# An antibody Fv against CutA

The starting design was an antibody Fv modelled against the divalent-cation tolerance protein CutA from a Bacteroidales bacterium, with both its heavy chain (HC) and light chain (LC) on the target.

Target sequence: MILAYIISNSAEEAENIATELIEKKLVFSVNIIPDIKSMRRDGDKIVKLKRTIVLAKTKSLLYKEIEAEVKRVQTTGTAIVFSMPLTQLSQDLFDSIQLNTLKA

Starting design: VH: EVQLVESGGGLVKPGGSLKLSCAASGFTFTNYYMSWVRQTPEKRLEWVAMIRLVTGITYYPDSVKGRFTISRDNAKNTLYLQMSSLRSEDTAMYYCARDEGDGYFVYWGQGTLVTVSS VL: DIQMTQSPASQSASLGESVTITCLASQTIFTMLAWYQQKPGKSPQLLIYAASKLADGVPSRFSGSGSGTKFSFKISSLQAEDFVSYYCQQYEGAPLTFGGGTKLEIK

Here is the predicted structure of the unmutated complex.
Amino acid sequence: MILAYIISNSAEEAENIATELIEKKLVFSVNIIPDIKSMRRDGDKIVKLKRTIVLAKTKSLLYKEIEAEVKRVQTTGTAIVFSMPLTQLSQDLFDSIQLNTLKA
Amino acid sequence: EVQLVESGGGLVKPGGSLKLSCAASGFTFTNYYMSWVRQTPEKRLEWVAMIRLVTGITYYPDSVKGRFTISRDNAKNTLYLQMSSLRSEDTAMYYCARDEGDGYFVYWGQGTLVTVSS
Amino acid sequence: DIQMTQSPASQSASLGESVTITCLASQTIFTMLAWYQQKPGKSPQLLIYAASKLADGVPSRFSGSGSGTKFSFKISSLQAEDFVSYYCQQYEGAPLTFGGGTKLEIK
């Protein structure tokens, strides 16, 4: 069980990614956090960007498919995808993820 | 009824190549993840490959990554395992298995034996 | 990788007794564990999924329990056909991994 962490360049791109992931049952649910301040090193400079985060709850075995789908849907080539393991979750959330993500 | 029938096993020398086939019937093949699972002479079970509906999305353990390629022909309801750079530790019974979508297997084939020996 | 440690590797028992087999996961797998039976010369057969749910057609003398990292599989009232091999398998994450197996032998 994982929380997929997706960093997108715009709220519009983020919503398109989230919609595709949900429609394809790659994730159960998402939260979209718009207007985040993103800061990173670029050579000797600190670059500041406005980004949008998509947080998605799903099964660990779907990670590579999520990564592939984000790469397919992204418009700028700069979307970042990684995941964090869920160590504990309620039984209701565990059941919802199992029910609403890809099974044959 | 669901049936999985493996073929293509045999004797091969180290460094050689072999292609296994699994004929599937009795279900909508394109709706399921498919896997290859092998059983060594010591009776250890090892998962070696998984493929989903999209033939470009595959999973492998490090022990076979770069040497084994899983693929499927949806028109022929057939799963394949292309093995290359074979080693003696690849000697095993190779099973084709249907993933029930969560990573466990209800339906298994009978297996095909691969022996890697000089 | 999630390591599955299955014990014992072998066990002797008599008809009508009960036995328990244990699998330990190196990290939490929640309840994402399956148990398989394998008769000599046959492919594995699913007995239990989701740690405790019986697969279709499996006799009620088989049961499973556990969550997180520790799991148990029990056979009550052993029948002659039960003296075969058993494997656990985690499916929380890739690579999918199996326990080392338990061979059950008639005493």
């Amino acid at each position: 069980m994982i929380l997929a962490y997706i960093i997108s360049n715009s709220a519009e791109e983020a919503e398109n990614i989230a919609t595709e992931l949900i429609e394809k049952k790659l994730v159960f649910s998402v939260n979209i956090i718009p207007d985040i301040k993103s800061m990173r090193r670029d050579g000797d400079k600190i670059v500041k960007l406005k980004r949008t985060i998509v947080l998605a709850k799903t099964k660990s075995l779907l990670y590579k498919e999520i990564e592939a789908e984000v790469k397919r849907v992204q418009t700028t080539g700069t979307a970042i995808v990684f995941s964090m393991p869920l160590t504990q979750l309620s039984q209701d959330l565990f059941d919802s993820i199992q029910l609403n993500t890809l099974k044959a | 009824e669901v049936q999985l029938v493996e073929s293509g096993g045999g004797l091969v020398k180290p460094g050689g190549s072999l292609k296994l086939s699994c004929a599937a019937s009795g279900f909508t093949f394109t709706n399921y993840y498919m896997s290859w699972v092998r059983q060594t002479p010591e009776k250890r079970l090892e998962w070696v490959a998984m493929i989903r509906l999209v033939t470009g999305i595959t999973y492998y353990p490090d022990s076979v990554k770069g040497r084994f390629t899983i693929s499927r022909d949806n028109a022929k309801n057939t799963l394949y395992l292309q093995m290359s750079s074979l080693r003696s530790e690849d000697t095993a019974m190779y099973y084709c298995a249907r993933d029930e979508g969560d990573g466990y297997f209800v339906y298994w084939g009978q297996g095909t034996l691969v022996t890697v020996s000089s | 990788d999630i390591q599955m440690t299955q014990s014992p590797a072998s066990q002797s028992a008599s008809l009508g007794e009960s036995v328990t087999i244990t699998c330990l996961a190196s990290q939490t797998i929640f309840t994402m564990l399956a148990w398989y039976q394998q008769k000599p010369g046959k492919s594995p057969q699913l007995l239990i999924y989701a740690a405790s749910k019986l697969a279709d057609g499996v006799p009620s003398r088989f049961s499973g329990s556990g969550s997180g990292t520790k799991f148990s599989f029990k056979i009550s009232s052993l029948q002659a056909e039960d003296f075969v091999s058993y494997y656990c398998q985690q499916y929380e994450g890739a690579p999918l991994t199996f326990g080392g197996g338990t061979k059950l032998e008639i005493k």

The structures and every effect on binding came from prediction, so they are presumably sensible estimates but were not measured. Numbering is sequential along each chain, and residues without an HC or LC label are the target's.

CDR-H2 lay against a target helix, where HC R52 formed a salt bridge with E65 and HC Y59 rested on K64. HC D102 paired with K59, and HC Y32 met the C-terminal A104. LC F30 sat in a largely hydrophobic patch of M1, L86, T87, L89 and F94, while LC E92 hydrogen-bonded to S60 and the M1 backbone, and LC L96 leaned on L61.

## Around L61 and F94

The first mutant, HC N31T/Y59F/D102S/G103F, ranked about level with the start and was not kept. Without its hydroxyl, HC F59 still lay on K64 but lost the hydrogen bonds to E65 and the L61 backbone, and HC S102 gave up the K59 salt bridge. HC F103 took over the L61 contact from LC L96, and HC E100 gained a backbone hydrogen bond with A104, so gains may have offset losses.

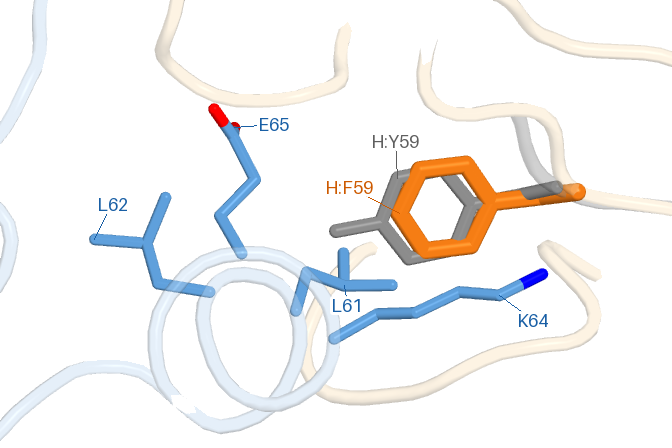
HC Y59F beside L61, L62, K64 and E65, with the old side chain gray, the new one orange and target residues blue. Each close-up shows one of several predicted models, with close polar atoms joined by dashes; the text counts only contacts that most of the models share.

LC L96G ranked far lower. Glycine removed the side chain that had covered L61, and the complex no longer had a reliable predicted arrangement. The leucine probably supplied a needed hydrophobic contact, and may also have steadied CDR-L3.

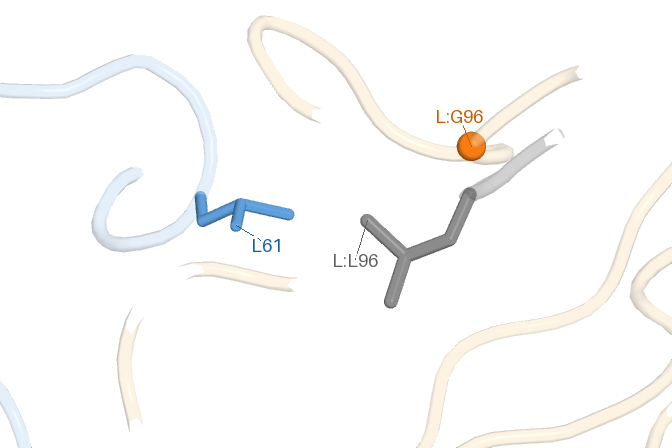
LC L96G with target L61.

HC Y33W/Y59W/Y104V with LC E92R was predicted to be severely damaging. The Fv could not be placed with any certainty. Reversing the charge at LC E92 could have disrupted its bonds to M1 and S60, and the tryptophans could have crowded the helix around E65, but these causes could not be separated.

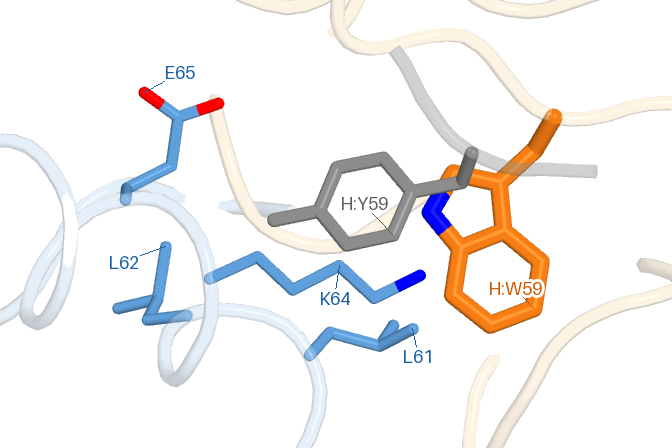
HC Y59W with target L61, L62, K64 and E65.

LC M32L was predicted to be tolerated, without a gain that would carry it forward. Leucine lay against F94 as methionine had, suggesting that either hydrophobic side chain suited this ring.

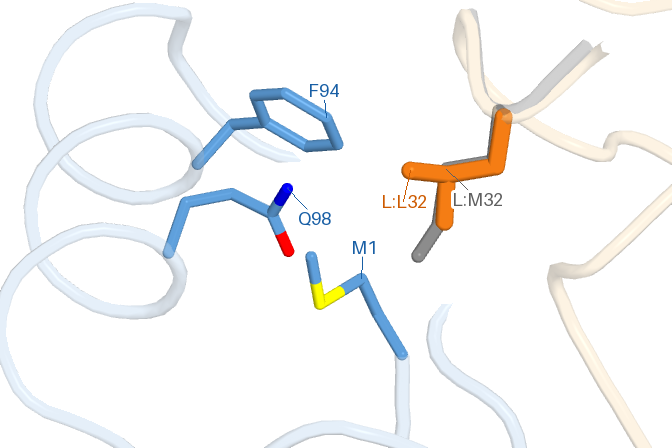
LC M32L among target M1, F94 and Q98.

## The C-terminal tail and the E65 helix

HC G101W was predicted to bind far worse. The glycine had only grazed K103 and A104, and with tryptophan no convincing complex emerged. There may have been no room for so large a ring, either beside the tail or within CDR-H3.

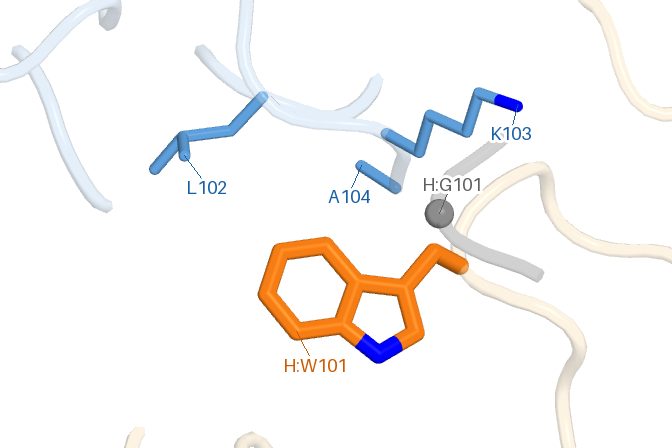
HC G101W near target L102, K103 and A104.

HC R52N/T58E/Y59F with LC G93S ranked higher and became the working design. HC N52 replaced the salt bridge to E65 with a hydrogen bond, while HC F59 stayed on K64 without the tyrosine's polar contacts. HC E58 kept a backbone hydrogen bond to K64, and LC S93 remained at the fringe of S60 and L61. A new negative charge near K64 may have helped, but the contacts did not clearly explain the gain.

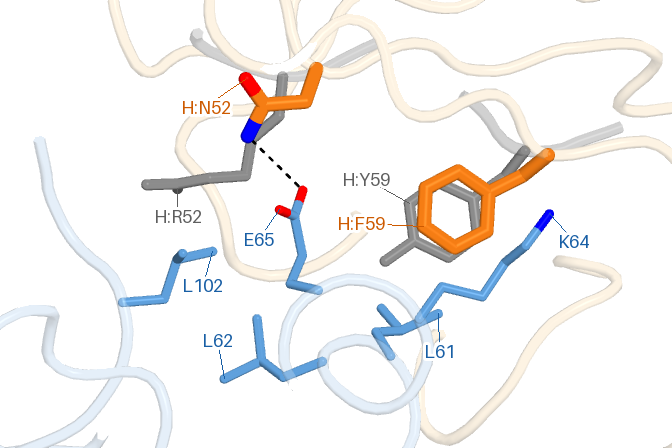
HC Y59F and R52N with target L61, L62, K64, E65 and L102.

## The light chain around M1

Combining HC N31K/D102E with LC E92D/L96S was predicted to impair binding greatly. No dependable binding mode remained. Both acid substitutions kept their charge but altered their reach, toward K59 for HC E102 and toward M1 and S60 for LC D92. Serine also removed the leucine that met L61, a plausible cause given LC L96G.

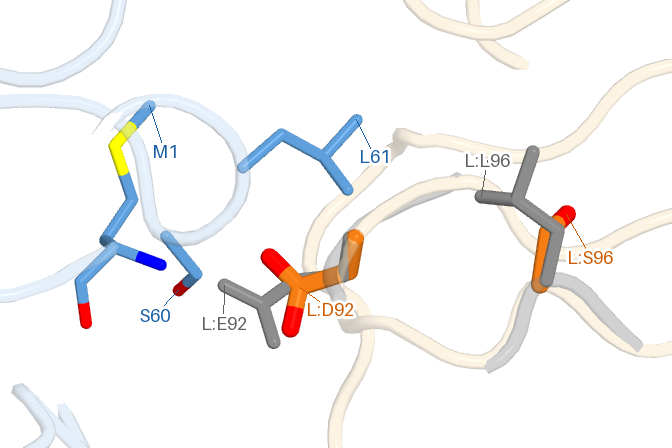
LC E92D/L96S laid onto the earlier design's pose, with target M1, S60 and L61.

HC N31Q with LC T28I/F30L ranked lower than the working design. LC I28 still met T87, LC L30 kept the phenylalanine's partners, and LC M32 gained a contact with M1, while HC Q31 stayed peripheral. Nothing obvious was lost, although leucine may have filled the patch less well than a flat aromatic ring.

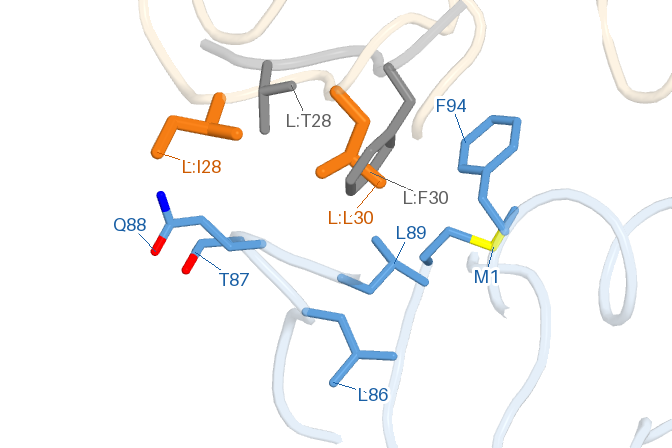
LC T28I/F30L against target M1, L86, T87, Q88, L89 and F94.

Much worse binding was predicted for LC T31N/E92D/S93E, whose position on the target was uncertain. LC T31 and LC S93 had made only glancing contacts, so suspicion fell on shortening LC E92, which may have put M1 and S60 out of reach. The added neighbouring acid could also have contributed.

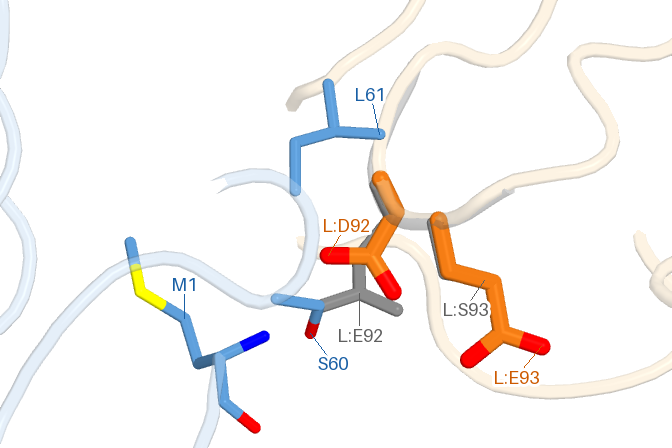
LC E92D/S93E superimposed on the earlier design's pose, beside target M1, S60 and L61.

## CDR-H2 along K64 and E65

HC N52R/G101D with LC M32L ranked far below the working design and gave no trustworthy complex. Previously, HC N52 had bonded to E65, the HC G101 backbone had bonded to K59, and LC M32 had touched F94. Since HC R52 and LC L32 had each been accommodated before, the likelier trouble was HC D101 in this setting, or the combination.

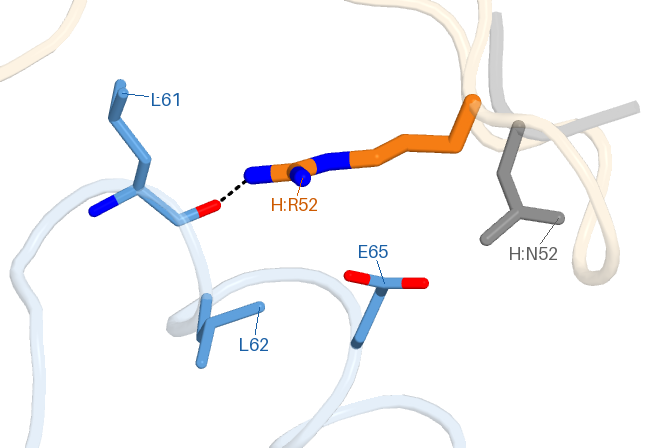
HC N52R with target L61, L62 and E65.

HC I57V with LC T31N/E92D/S93G was predicted to be highly damaging, leaving the docking unresolved. Valine may have weakened the packing of HC I57 against K64 and E65. The recurrence of LC E92D strengthened the case for glutamate's length, though that substitution never appeared alone.

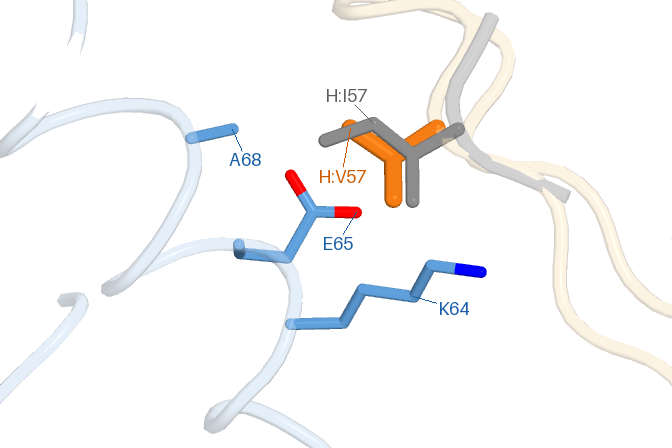
HC I57V beside target K64, E65 and A68.

HC F59Y/E100S/G101S left the ranking essentially unchanged and was set aside. Tyrosine restored the hydrogen bonds to E65 and the L61 backbone. HC S101 rested against A104 in place of the glycine's bond to K59, and HC S100 only brushed the tail. In this company, the tyrosine hydroxyl brought no evident advantage.

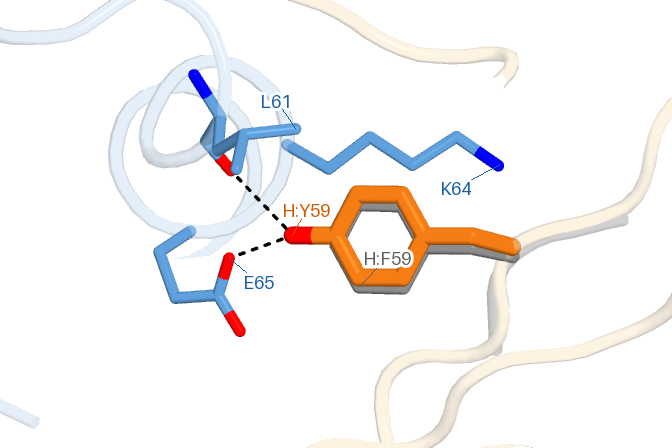
HC F59Y with target L61, K64 and E65.

HC N31D/N52R/E100Q was predicted to bind about as well as the working design, which stayed in place. Arginine recovered its salt bridge to E65, but HC Y33 lost a hydrogen bond to the same residue, perhaps an even exchange. HC D31 and HC Q100 scarcely reached A104.

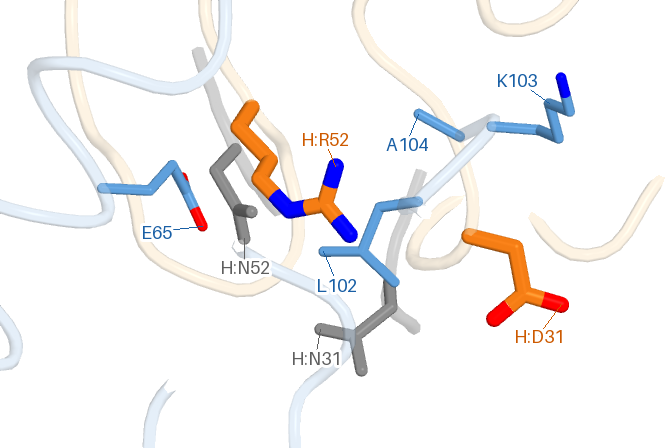
HC N31D/N52R with target E65, L102, K103 and A104.

## A104 and the hydrophobic patch

HC D99N was predicted to improve binding and was carried forward. The aspartate had made no consistent target contact, whereas asparagine packed against A104 and hydrogen-bonded to its backbone. HC Y33 also settled against A104, HC G101 formed a backbone bond with it, and HC D102 packed against K59. Because A104 ends the chain, replacing an acid with a neutral hydrogen-bond donor plausibly relieved repulsion from the terminal carboxylate.

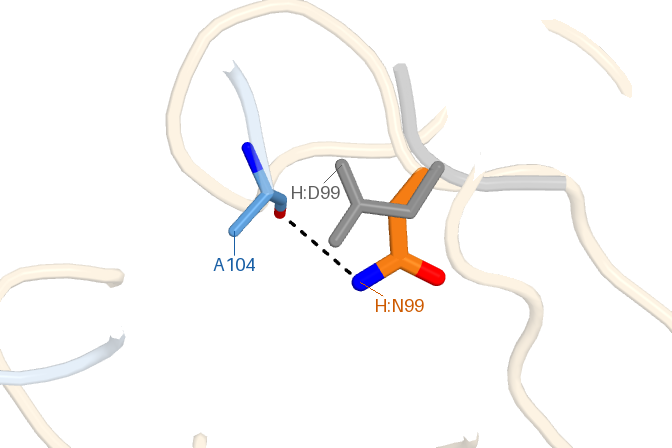
HC D99N with target A104.

HC N52R/F59W with LC F30W/M32L ranked lower than this new working design. LC W30 spread onto L86 and Q88, HC R52 paired with E65, and HC W59 and LC L32 kept their predecessors' partners. Meanwhile, HC N99 lost its packing against A104 and HC D102 its packing against K59. The larger rings may have shifted the Fv, but the contacts did not establish a cause.

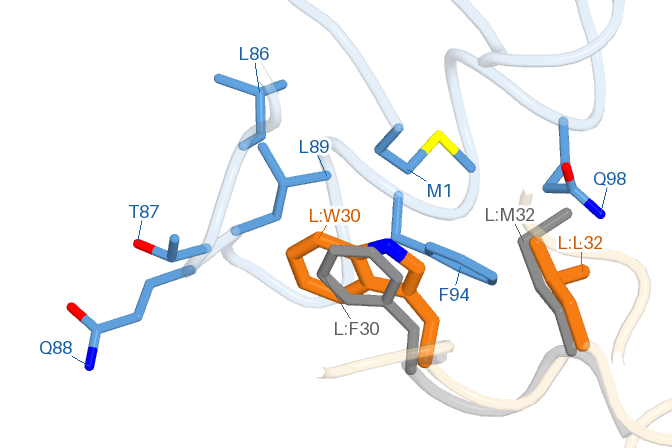
LC F30W/M32L with target M1, L86, T87, Q88, L89, F94 and Q98.

HC N31D/G101D/G103A was predicted to be advantageous and became the working design. HC D101 bonded through its backbone to K59 instead of A104, HC A103 preserved the glycine's backbone bond with A104, and HC D31 just reached K103. The added acids may have complemented these lysines, and alanine may have stiffened the loop. HC N99 and HC D102 lost the same packing as in the preceding mutant, so it was apparently dispensable. The contrast with the earlier mutant containing HC G101D suggested that context mattered, possibly the removal of the nearby HC D99 charge.

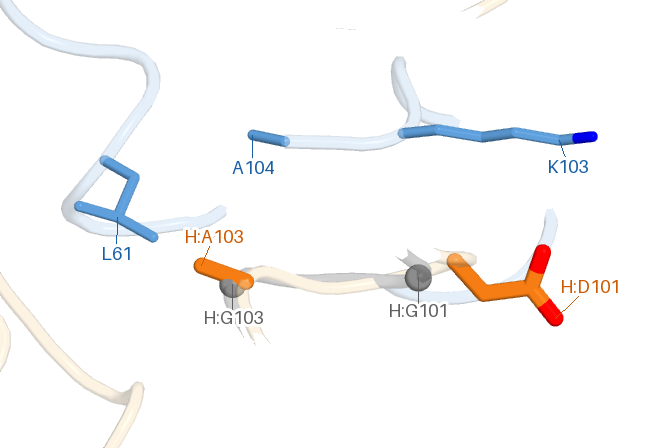
HC G101D/G103A with target L61, K103 and A104.

## The interface as a whole

The best design carried HC N31D/R52N/T58E/Y59F/D99N/G101D/G103A and LC G93S. It ranked far higher than the start, and its interface was predicted with confidence.

Final design: VH: EVQLVESGGGLVKPGGSLKLSCAASGFTFTDYYMSWVRQTPEKRLEWVAMINLVTGIEFYPDSVKGRFTISRDNAKNTLYLQMSSLRSEDTAMYYCARNEDDAYFVYWGQGTLVTVSS VL: DIQMTQSPASQSASLGESVTITCLASQTIFTMLAWYQQKPGKSPQLLIYAASKLADGVPSRFSGSGSGTKFSFKISSLQAEDFVSYYCQQYESAPLTFGGGTKLEIK

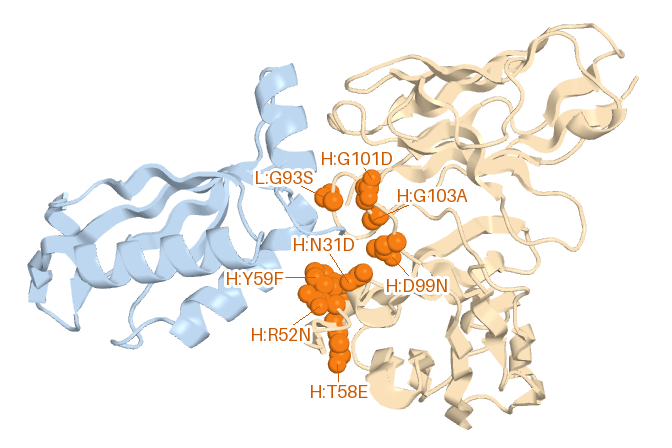
The whole final complex, with the target pale blue, the binder pale orange and side chains that differ from the start as orange spheres.

On the light chain, the predictions favored keeping phenylalanine at LC 30 for the hydrophobic patch, methionine or leucine at LC 32 for F94, glutamate at LC 92 for M1 and S60, and leucine at LC 96 for L61. Along the helix, they favored a hydrogen-bond donor for E65 at HC 52, with isoleucine at HC 57 and phenylalanine or tyrosine at HC 59 against K64. At the tail, they favored a neutral amide at HC 99, the only gain traced to a single substitution, with acids near K59 and K103.

The clearest things to avoid were tryptophan at HC 101 and loss of the leucine side chain at LC 96. Shortening or reversing the charge of LC E92, and replacing LC F30 with leucine or tryptophan, also appeared unfavorable, although that evidence came only from combined substitutions.